# Designing a nanobody against a STAS domain-containing protein

The target is a STAS domain-containing protein from Polyangia.

Target sequence: MTDTTTRPSGSDTDIKGPGYRVWFDAPARTVHFEGVLRLSTSEYKPIEDLLDRVLLDHPALGLRMTELQFLNSSGINMLYKFAIAARKKGDIEVKVHGSSTIPWQGKSLPNLKKFLPTIVIALD

Starting nanobody: QLQLVESGGGLVQAGGSMRLSCAASRNVAFLPMGWHRQAPGKQRELVAKIDGDDTDYADSVKGRFTISRDNTKNTVYLQMNSLKVEDTAVYYCAAALGLSGREYWGQGTQVTVSS

Predicted complex (target, then binder):
């Protein structure tokens, strides 16, 4: 038995699962989050790994969430961990683009400023 | 992809000193980093780790080994003093990613301490 049960489909920069996709748009230096993310802590590991690698490789990056209809508490915690890691790195630009029409985003995304004061958040 | 390359190993007499270097291909200042070693027939063991300003050491090397980093060079060092034959091993540099916990490892550098 191989260890295939720990990985969603797709590639290490384009993670697809039931009703969701998270992928890195290299020309735009942007991670796109789409659909519904209602994963367990362990199921977020591939997405966390992607965020870790993008943070290593880029002095500026975006998170695009305009198509992310739902993010559960484990997913919100993942975003907090990302903001903390970005702050530890220092000298990094992070821009978050979301939607004012998606309720969880207006409630939760502004809290990222508490962990990374330089983060730019734009809700369309 | 993060790459780690160890250097500075070799042959040294007991009581001597040696400094190992671990060059990283990316800025790793914000990541936990560590040195591990594996002697023939033994399991790999943590020797020293550094996370920001915090350092920690295996009991067998406390007072003799010092981990440090130069963030301007993306390099982590292991200064080894008062070397003993028991320190003979392949020494590996490792980094852990902050969100996922994924580990990156170097290829290792041999340290041989002769009596």
């Amino acid at each position: 038995m191989t260890d295939t049960t720990t990985r969603p489909s797709g590639s290490d920069t384009d993670i697809k699962g039931p009703g969701y996709r998270v992928w890195f748009d290299a020309p735009a230096r942007t991670v796109h989050f789409e659909g519904v993310l209602r994963l367990s802590t362990s199921e977020y590991k591939p997405i966390e790994d992607l965020l870790d690698r993008v943070l290593l490789d880029h002095p500026a990056l975006g998170l695009r969430m305009t198509e992310l209809q739902f993010l559960n508490s484990s997913g919100i915690n993942m975003l907090y961990k990302f903001a903390i890691a970005a702050r530890k790195k220092g000298d990094i630009e992070v821009k978050v683009h979301g939607s004012s029409t998606i309720p969880w985003q207006g409630k939760s995304l502004p809290n990222l400023k508490k962990f990374l004061p330089t983060i730019v958040i734009a809700l369309d | 992809q993060l790459q780690l390359v160890e250097s500075g190993g070799g042959l040294v007499q007991a009581g001597g000193s040696m400094r190992l270097s671990c060059a990283a291909s990316r800025n790793v200042a914000f990541l936990p980093m560590g040195w591990h070693r594996q002697a023939p027939g033994k399991q790999r063991e943590l020797v020293a780790k550094i996370d920001g300003d915090d350092t920690d050491y295996a009991d067998s090397v406390k007072g003799r080994f010092t981990i440090s980093r130069d963030n301007t060079k993306n390099t982590v060092y292991l200064q080894m003093n008062s070397l003993k034959v028991e320190d003979t091993a392949v020494y590996y540099c490792a980094a852990a990613l902050g969100l996922s916990g994924r580990e990156y490892w170097g290829q290792g550098t041999q340290v041989t301490v002769s009596s």

All structures and binding outcomes here are computed, not measured.

## Candidate 1

Q: Binder L99, in CDR3, rests against target E48, L51, D52, K81 and F82, with backbone hydrogen bonds to D52 and K81. Does L99R strengthen or weaken the complex?

A: It is predicted to weaken it greatly, so the starting design remains the reference. No reliable pose emerges. Arginine's charge probably suits this partly hydrophobic site poorly.

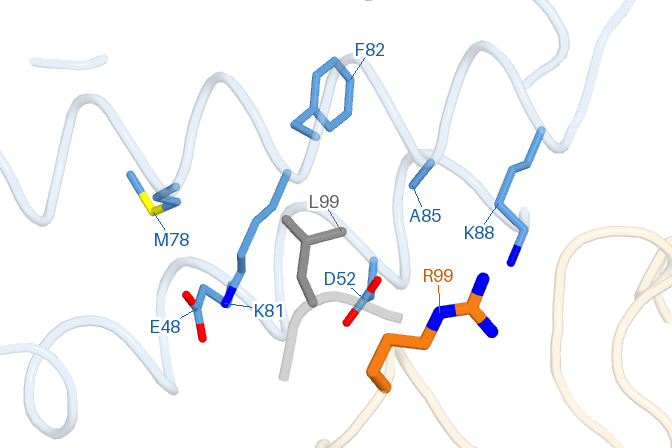
L99R overlaid on the earlier pose near target D52, K81 and F82, with the old side chain gray, the new orange and target residues blue. Dashes in these pictures mark polar contacts in a single prediction; a bond that most other predictions lack is treated as absent in the text.

## Candidate 2

Q: Binder S100 hydrogen-bonds to target K45, D49 and D52, while binder G101 grazes D52. Would S100N with G101L be a step backward?

A: Yes, predicted binding worsens sharply, and the binder cannot be placed confidently. Disrupted hydrogen bonds or a crowded loop could be responsible.

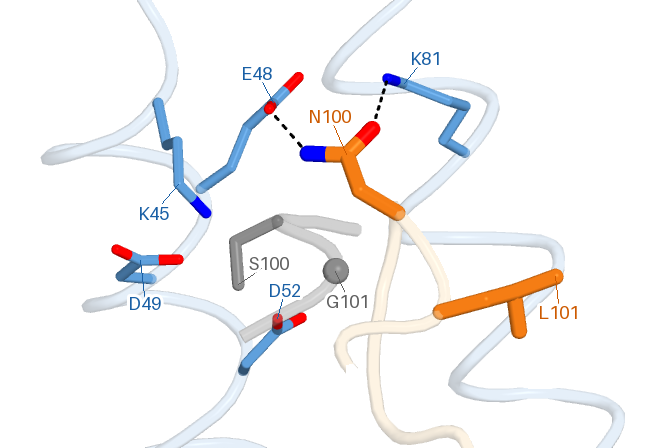
S100N and G101L near target K45, D49 and D52.

## Candidate 3

Q: Binder F30, in CDR1, touches target L55, L56, K88 and K89, while binder L99 lies against target L51 and F82. Will the target be bound less tightly after F30Y and L99I?

A: No, more tightly in the prediction, and this becomes the reference. Y30 trades its L55 contact for a backbone hydrogen bond with K88. I99 keeps leucine's contacts and adds target A85. Either substitution could supply the gain.

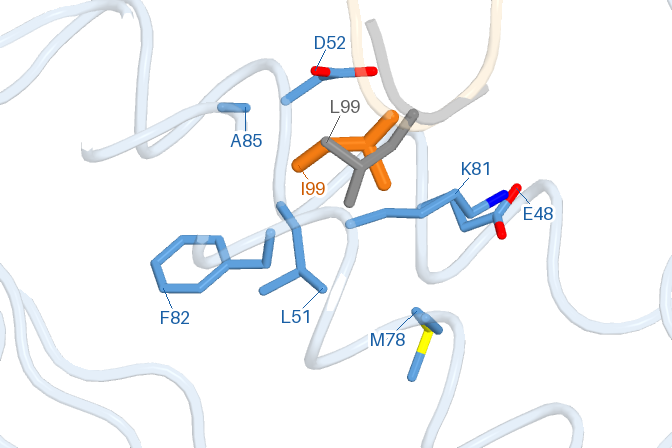
L99I among target L51, F82 and A85.

## Candidate 4

Q: Binder L97, in CDR3, leans on target D52. What does L97G do to affinity?

A: It raises predicted affinity and is carried forward. Glycine hardly reaches D52, and binder Y30 picks up target L55. Removing a greasy side chain beside the aspartate may let the loop settle better.

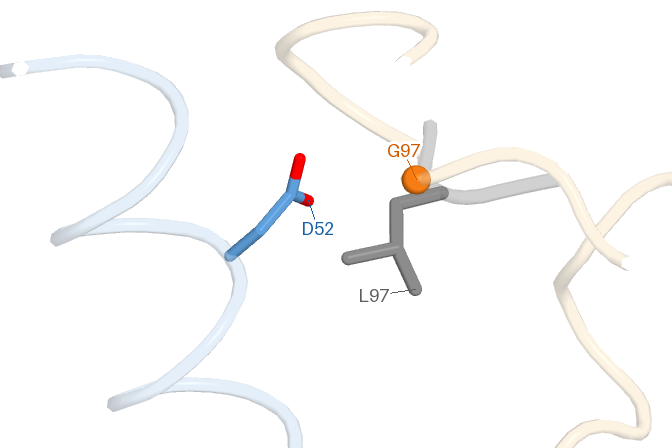
L97G beside target D52.

## Candidate 5

Q: Binder R102, in CDR3, touches target D49 and sits near the like-charged target R53. Does R102G make a worse binder than the reference?

A: No, predicted binding is about the same, and the reference stays. G102 only skims target K45 and D49, while binder Y104 gains target L56. Lost contact and relieved repulsion may cancel.

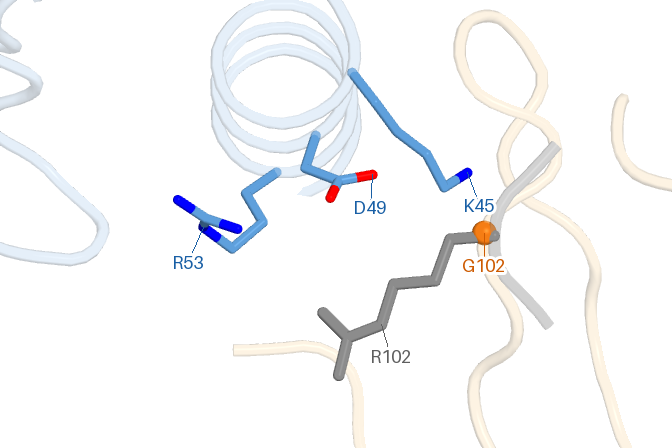
R102G near target K45, D49 and R53.

## Candidate 6

Q: In CDR3, G98 makes a backbone hydrogen bond with target D52, I99 sits by target L51, F82 and A85, and E103 has no lasting contact. Do G98A, I99L and E103L strengthen or weaken the complex?

A: They strengthen the modelled complex, and all three enter the reference. A98 keeps the bond, L99 gives up A85, and L103 finds no steady partner. These contacts do not explain the gain.

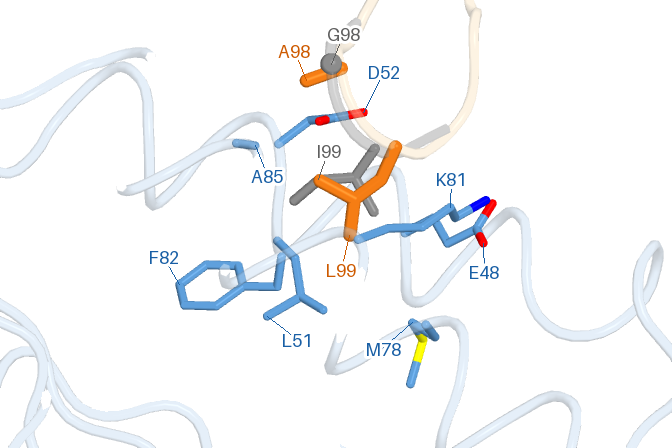
I99L and G98A near target D52, F82 and A85.

## Candidate 7

Q: Binder S100 hydrogen-bonds to target D49 and D52 through its hydroxyl. Would S100F be a step backward?

A: Yes, computed binding worsens. Phenylalanine lies against target K45, E48 and D49, but only one hydrogen bond survives, the backbone link with D52. This acidic patch seems to prefer a small hydrogen-bond donor.

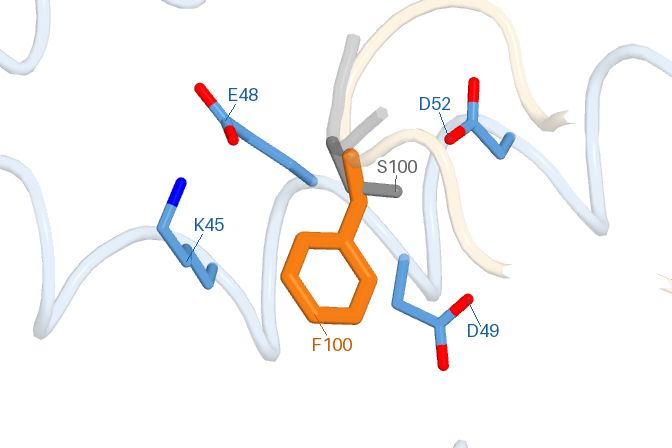
S100F beside target K45, E48, D49 and D52.

## Candidate 8

Q: Binder Y30 touches target L56, K88 and K89, while binder L99 and S100 both bond to target D52. Will the target be bound less tightly after Y30H, L99Y and S100H?

A: Yes, far less tightly, as modelled. H30 adds target L55 and A85. Y99 hydrogen-bonds to the backbone of target M78 and F82 but loses leucine's bonds, and H100 disengages. The bulkier pair may unseat CDR3.

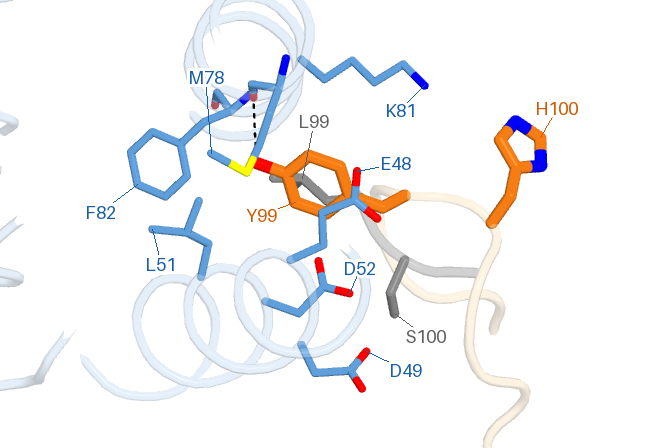
L99Y and S100H near target D52, M78 and F82.

## Candidate 9

Q: Binder G97 scarcely meets target D52. What does G97L do to affinity?

A: It lowers predicted affinity, although leucine regains contact with D52. This mirrors candidate 4 and suggests that glycine's small size or flexibility is worth more than that contact.

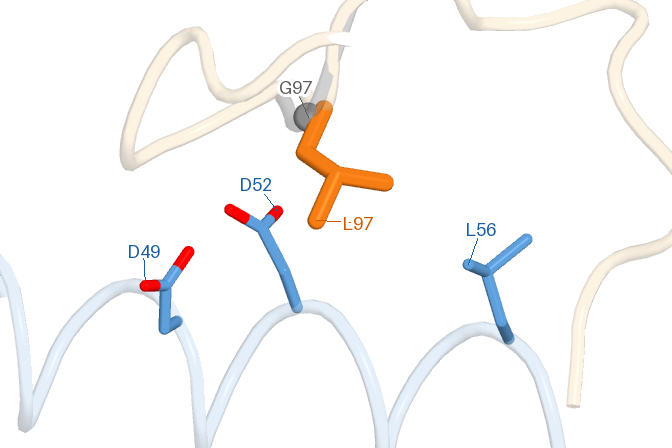
G97L near target D49, D52 and L56.

## Candidate 10

Q: Binder G97 grazes target D52, and binder A98 makes a backbone hydrogen bond with it. Is the design a worse binder after G97F and A98G?

A: Yes, it is predicted to bind far worse. F97 presses on target D52 and L56, while G98 loses the bond. Glycine made that bond in the starting design, so the ring may be displacing the loop.

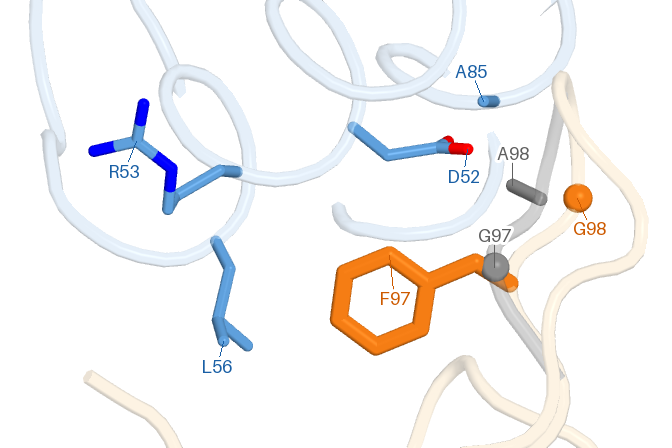
G97F and A98G near target D52 and L56.

## Candidate 11

Q: Binder N27, in CDR1, brushes target L56 and K89. Binder A98 bonds to target D52, and binder R102 forms a salt bridge with target D49. Do N27Q, A98T and R102N strengthen or weaken the complex?

A: They weaken it in the prediction. Q27 hydrogen-bonds to the K89 backbone, T98 adds a bond to D52, and N102 replaces the salt bridge with a hydrogen bond. The new bonds may not repay the cost of shedding water.

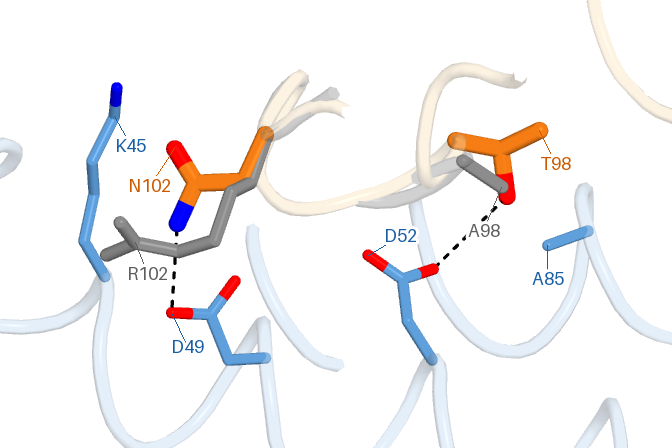
A98T and R102N near target D49 and D52.

## Candidate 12

Q: Binder R26, in CDR1, forms a salt bridge with target D57 and, like binder Y104 in CDR3, touches target L56. Binder N27 skims target K89. Would R26L, N27K and Y104W be a step backward?

A: No, predicted binding stands roughly still, so the reference is kept. L26 retains only L56, K27 hydrogen-bonds to the K89 backbone, and W104 adds target R53. These gains may offset losing both the salt bridge and binder S100's bond to target D49.

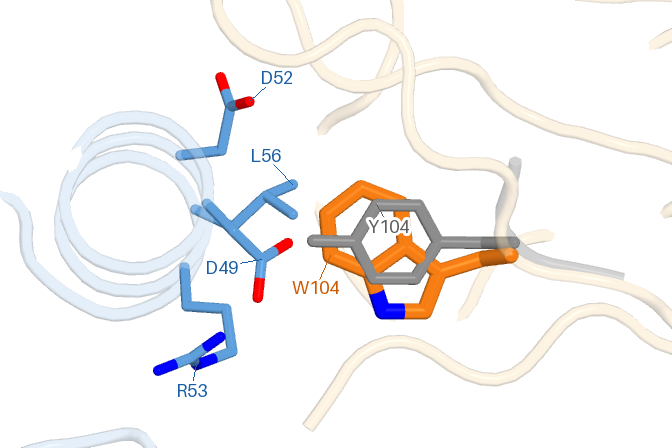
Y104W beside target R53 and L56.

## Candidate 13

Q: Binder V28, in CDR1, just reaches target L56. Binder G97 grazes target D52, to which binder A98 bonds. Will the target be bound less tightly after V28I, G97V and A98G?

A: Yes, much weaker binding is expected. There is no trustworthy pose to explain it, though candidate 10 also paired bulk at 97 with glycine at 98.

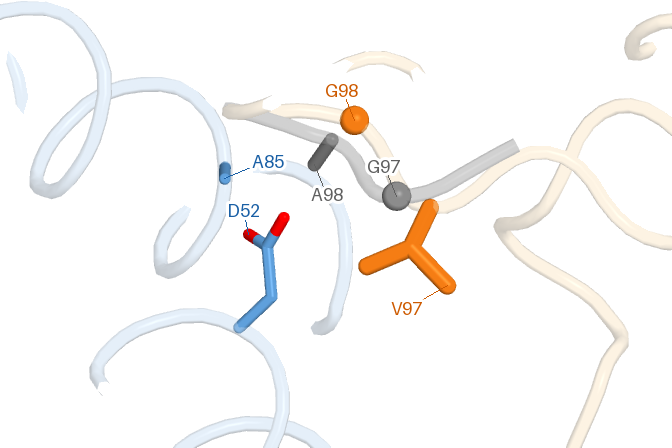
A98G and G97V near target D52 and A85.

## Candidate 14

Q: Binder R26 rests on target L56 and pairs with target D57. What does R26F do to affinity?

A: It lowers computed affinity sharply. Phenylalanine keeps L56 but cannot form the salt bridge. Candidate 12 tolerated that loss, so either its other substitutions compensated or the ring carries its own cost.

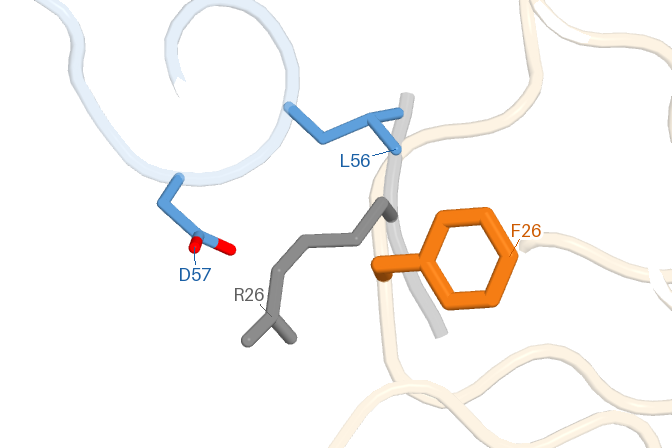
R26F beside target L56 and D57.

## Candidate 15

Q: Binder Y30 lies against target L56, K88 and K89, and binder G97 skims target D52. Do Y30F and G97V make a worse binder than the reference?

A: Yes, it is predicted to bind worse. F30 adds target L55 and V97 leans on D52, but binder R102 loses its packing against target D49. Bulk at 97 is a plausible cause, though it is not isolated here.

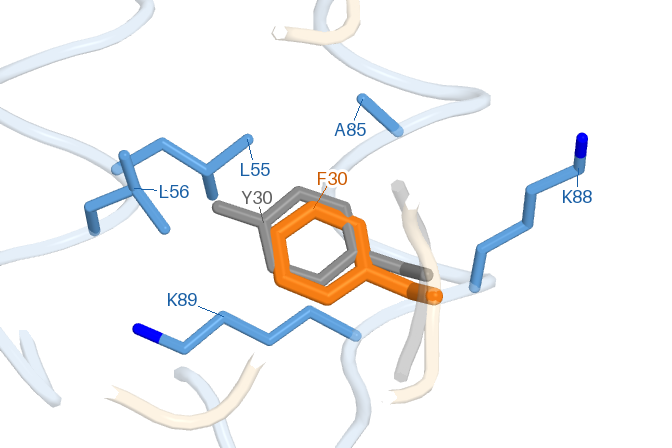
Y30F among target L55, L56, K88 and K89.

## Candidate 16

Q: Binder Y30, L99 and R102 have contacts that include target K88, F82 and D49, respectively. Do Y30W, L99P and R102I strengthen or weaken the complex?

A: They are expected to weaken it severely, and the binding geometry is uncertain. Proline lacks a backbone NH and restricts the chain, so it may disrupt the hydrogen bonding at 99.

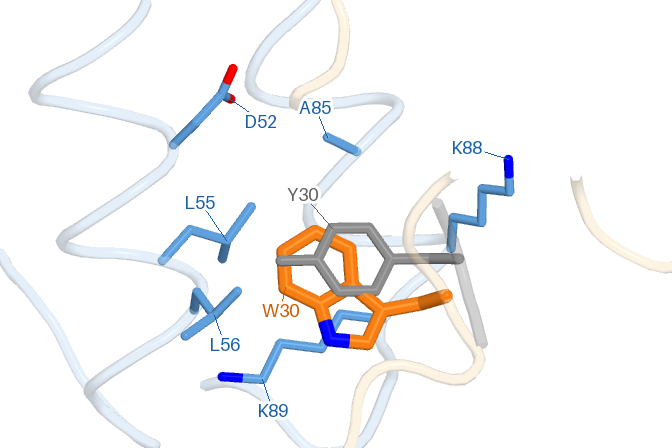
Y30W near target L56, K88 and K89.

## Candidate 17

Q: Binder Y30 touches target L56, K88 and K89, while binder G97 and A98 adjoin target D52. Would Y30F, G97V and A98G be a step backward?

A: Yes, modelled binding worsens greatly. The pose shifts: F30 loses K88, V97 meets D52, and G98 loses steady contact. Only A98G separates this from candidate 15, suggesting that alanine steadies the loop, at least beside valine.

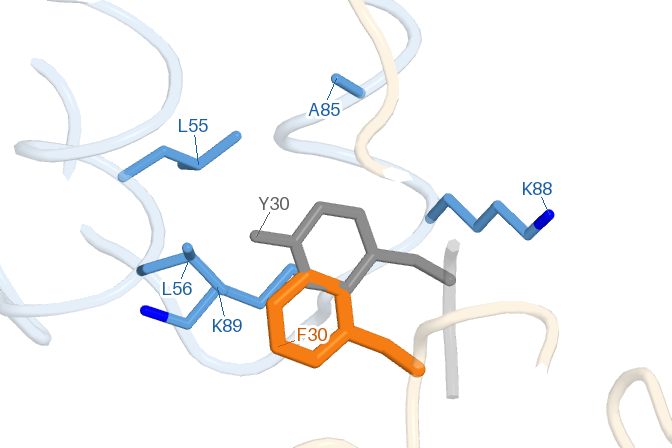
Y30F near target L56, K88 and K89.

## Candidate 18

Q: Binder R26 pairs with target D57, and binder Y30 rests on target L56, K88 and K89. Will the target be bound less tightly after R26H and Y30W?

A: No, about equally tightly in the prediction, and the reference stays. H26 hydrogen-bonds to D57. W30 adds target L55 and A85 and a backbone bond with K88, which also gains a salt bridge from binder D51. These may compensate for losing arginine.

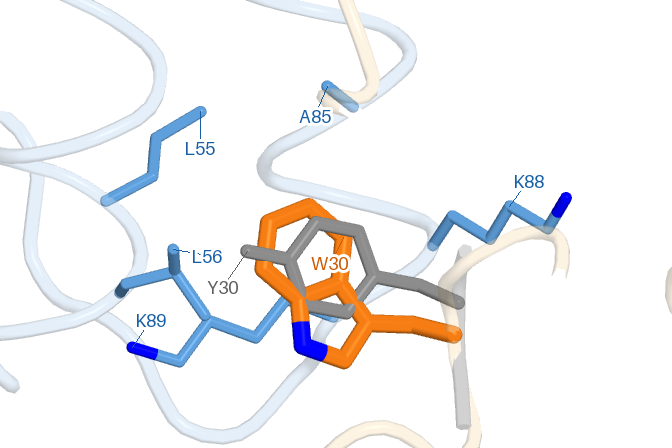
Y30W among target L55, A85 and K88.

## Candidate 19

Q: Binder V28 brushes target L56, binder L99 sits against target L51 and F82, and binder S100 bonds to target K45, D49 and D52. What do V28A, L99T and S100M do to affinity?

A: They lower predicted affinity greatly. A28 loses contact, T99 gains a bond to D52 but leaves L51, and M100 forfeits serine's bonds. Binder L2 and R26 also slip off L56. A loosened CDR3 grip probably contributes.

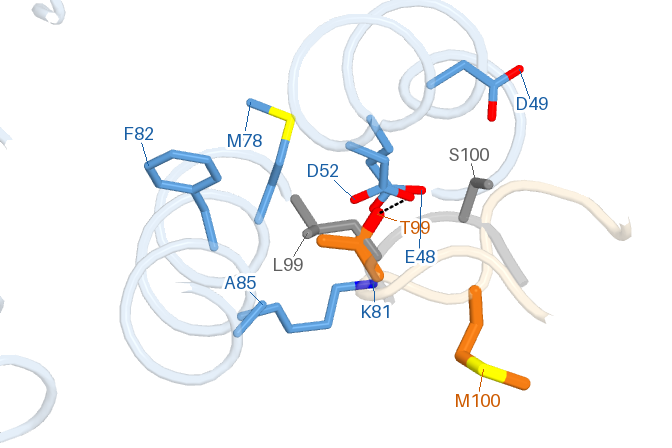
L99T and S100M near target D49, D52 and F82.

## The final design

The best design is candidate 6: QLQLVESGGGLVQAGGSMRLSCAASRNVAYLPMGWHRQAPGKQRELVAKIDGDDTDYADSVKGRFTISRDNTKNTVYLQMNSLKVEDTAVYYCAAAGALSGRLYWGQGTQVTVSS

It carries F30Y, L97G, G98A and E103L, with position 99 back at leucine. Its interface is confidently modelled, and it is predicted to bind far better than the start.

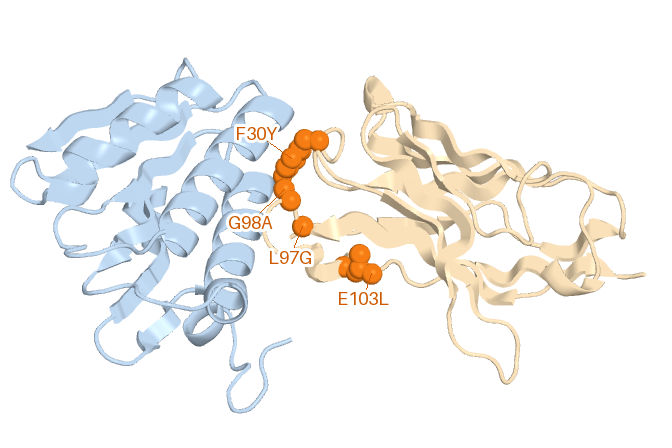
The final complex, with the target pale blue, the binder pale orange and side chains that differ from the start as orange spheres.

## What this target wants

The predictions favor a CDR3 fastened to the target's helices at D52, which hydrogen-bonds with binder positions 98, 99 and 100. They favor glycine at 97, probably alanine at 98, leucine or isoleucine at 99 against target L51 and F82, and serine at 100 between target D49 and D52.

At a second patch, binder L2, R26, Y30 and Y104 gather around target L56. The predictions favor an aromatic residue at 30, beside target K88 and K89, and a partner for target D57 at 26, such as arginine. Binder R102 appears replaceable.

They disfavor bulk at 97 or 100, arginine at 99 and phenylalanine at 26. Tyrosine, proline and threonine at 99 also look risky, though each appears only alongside other substitutions.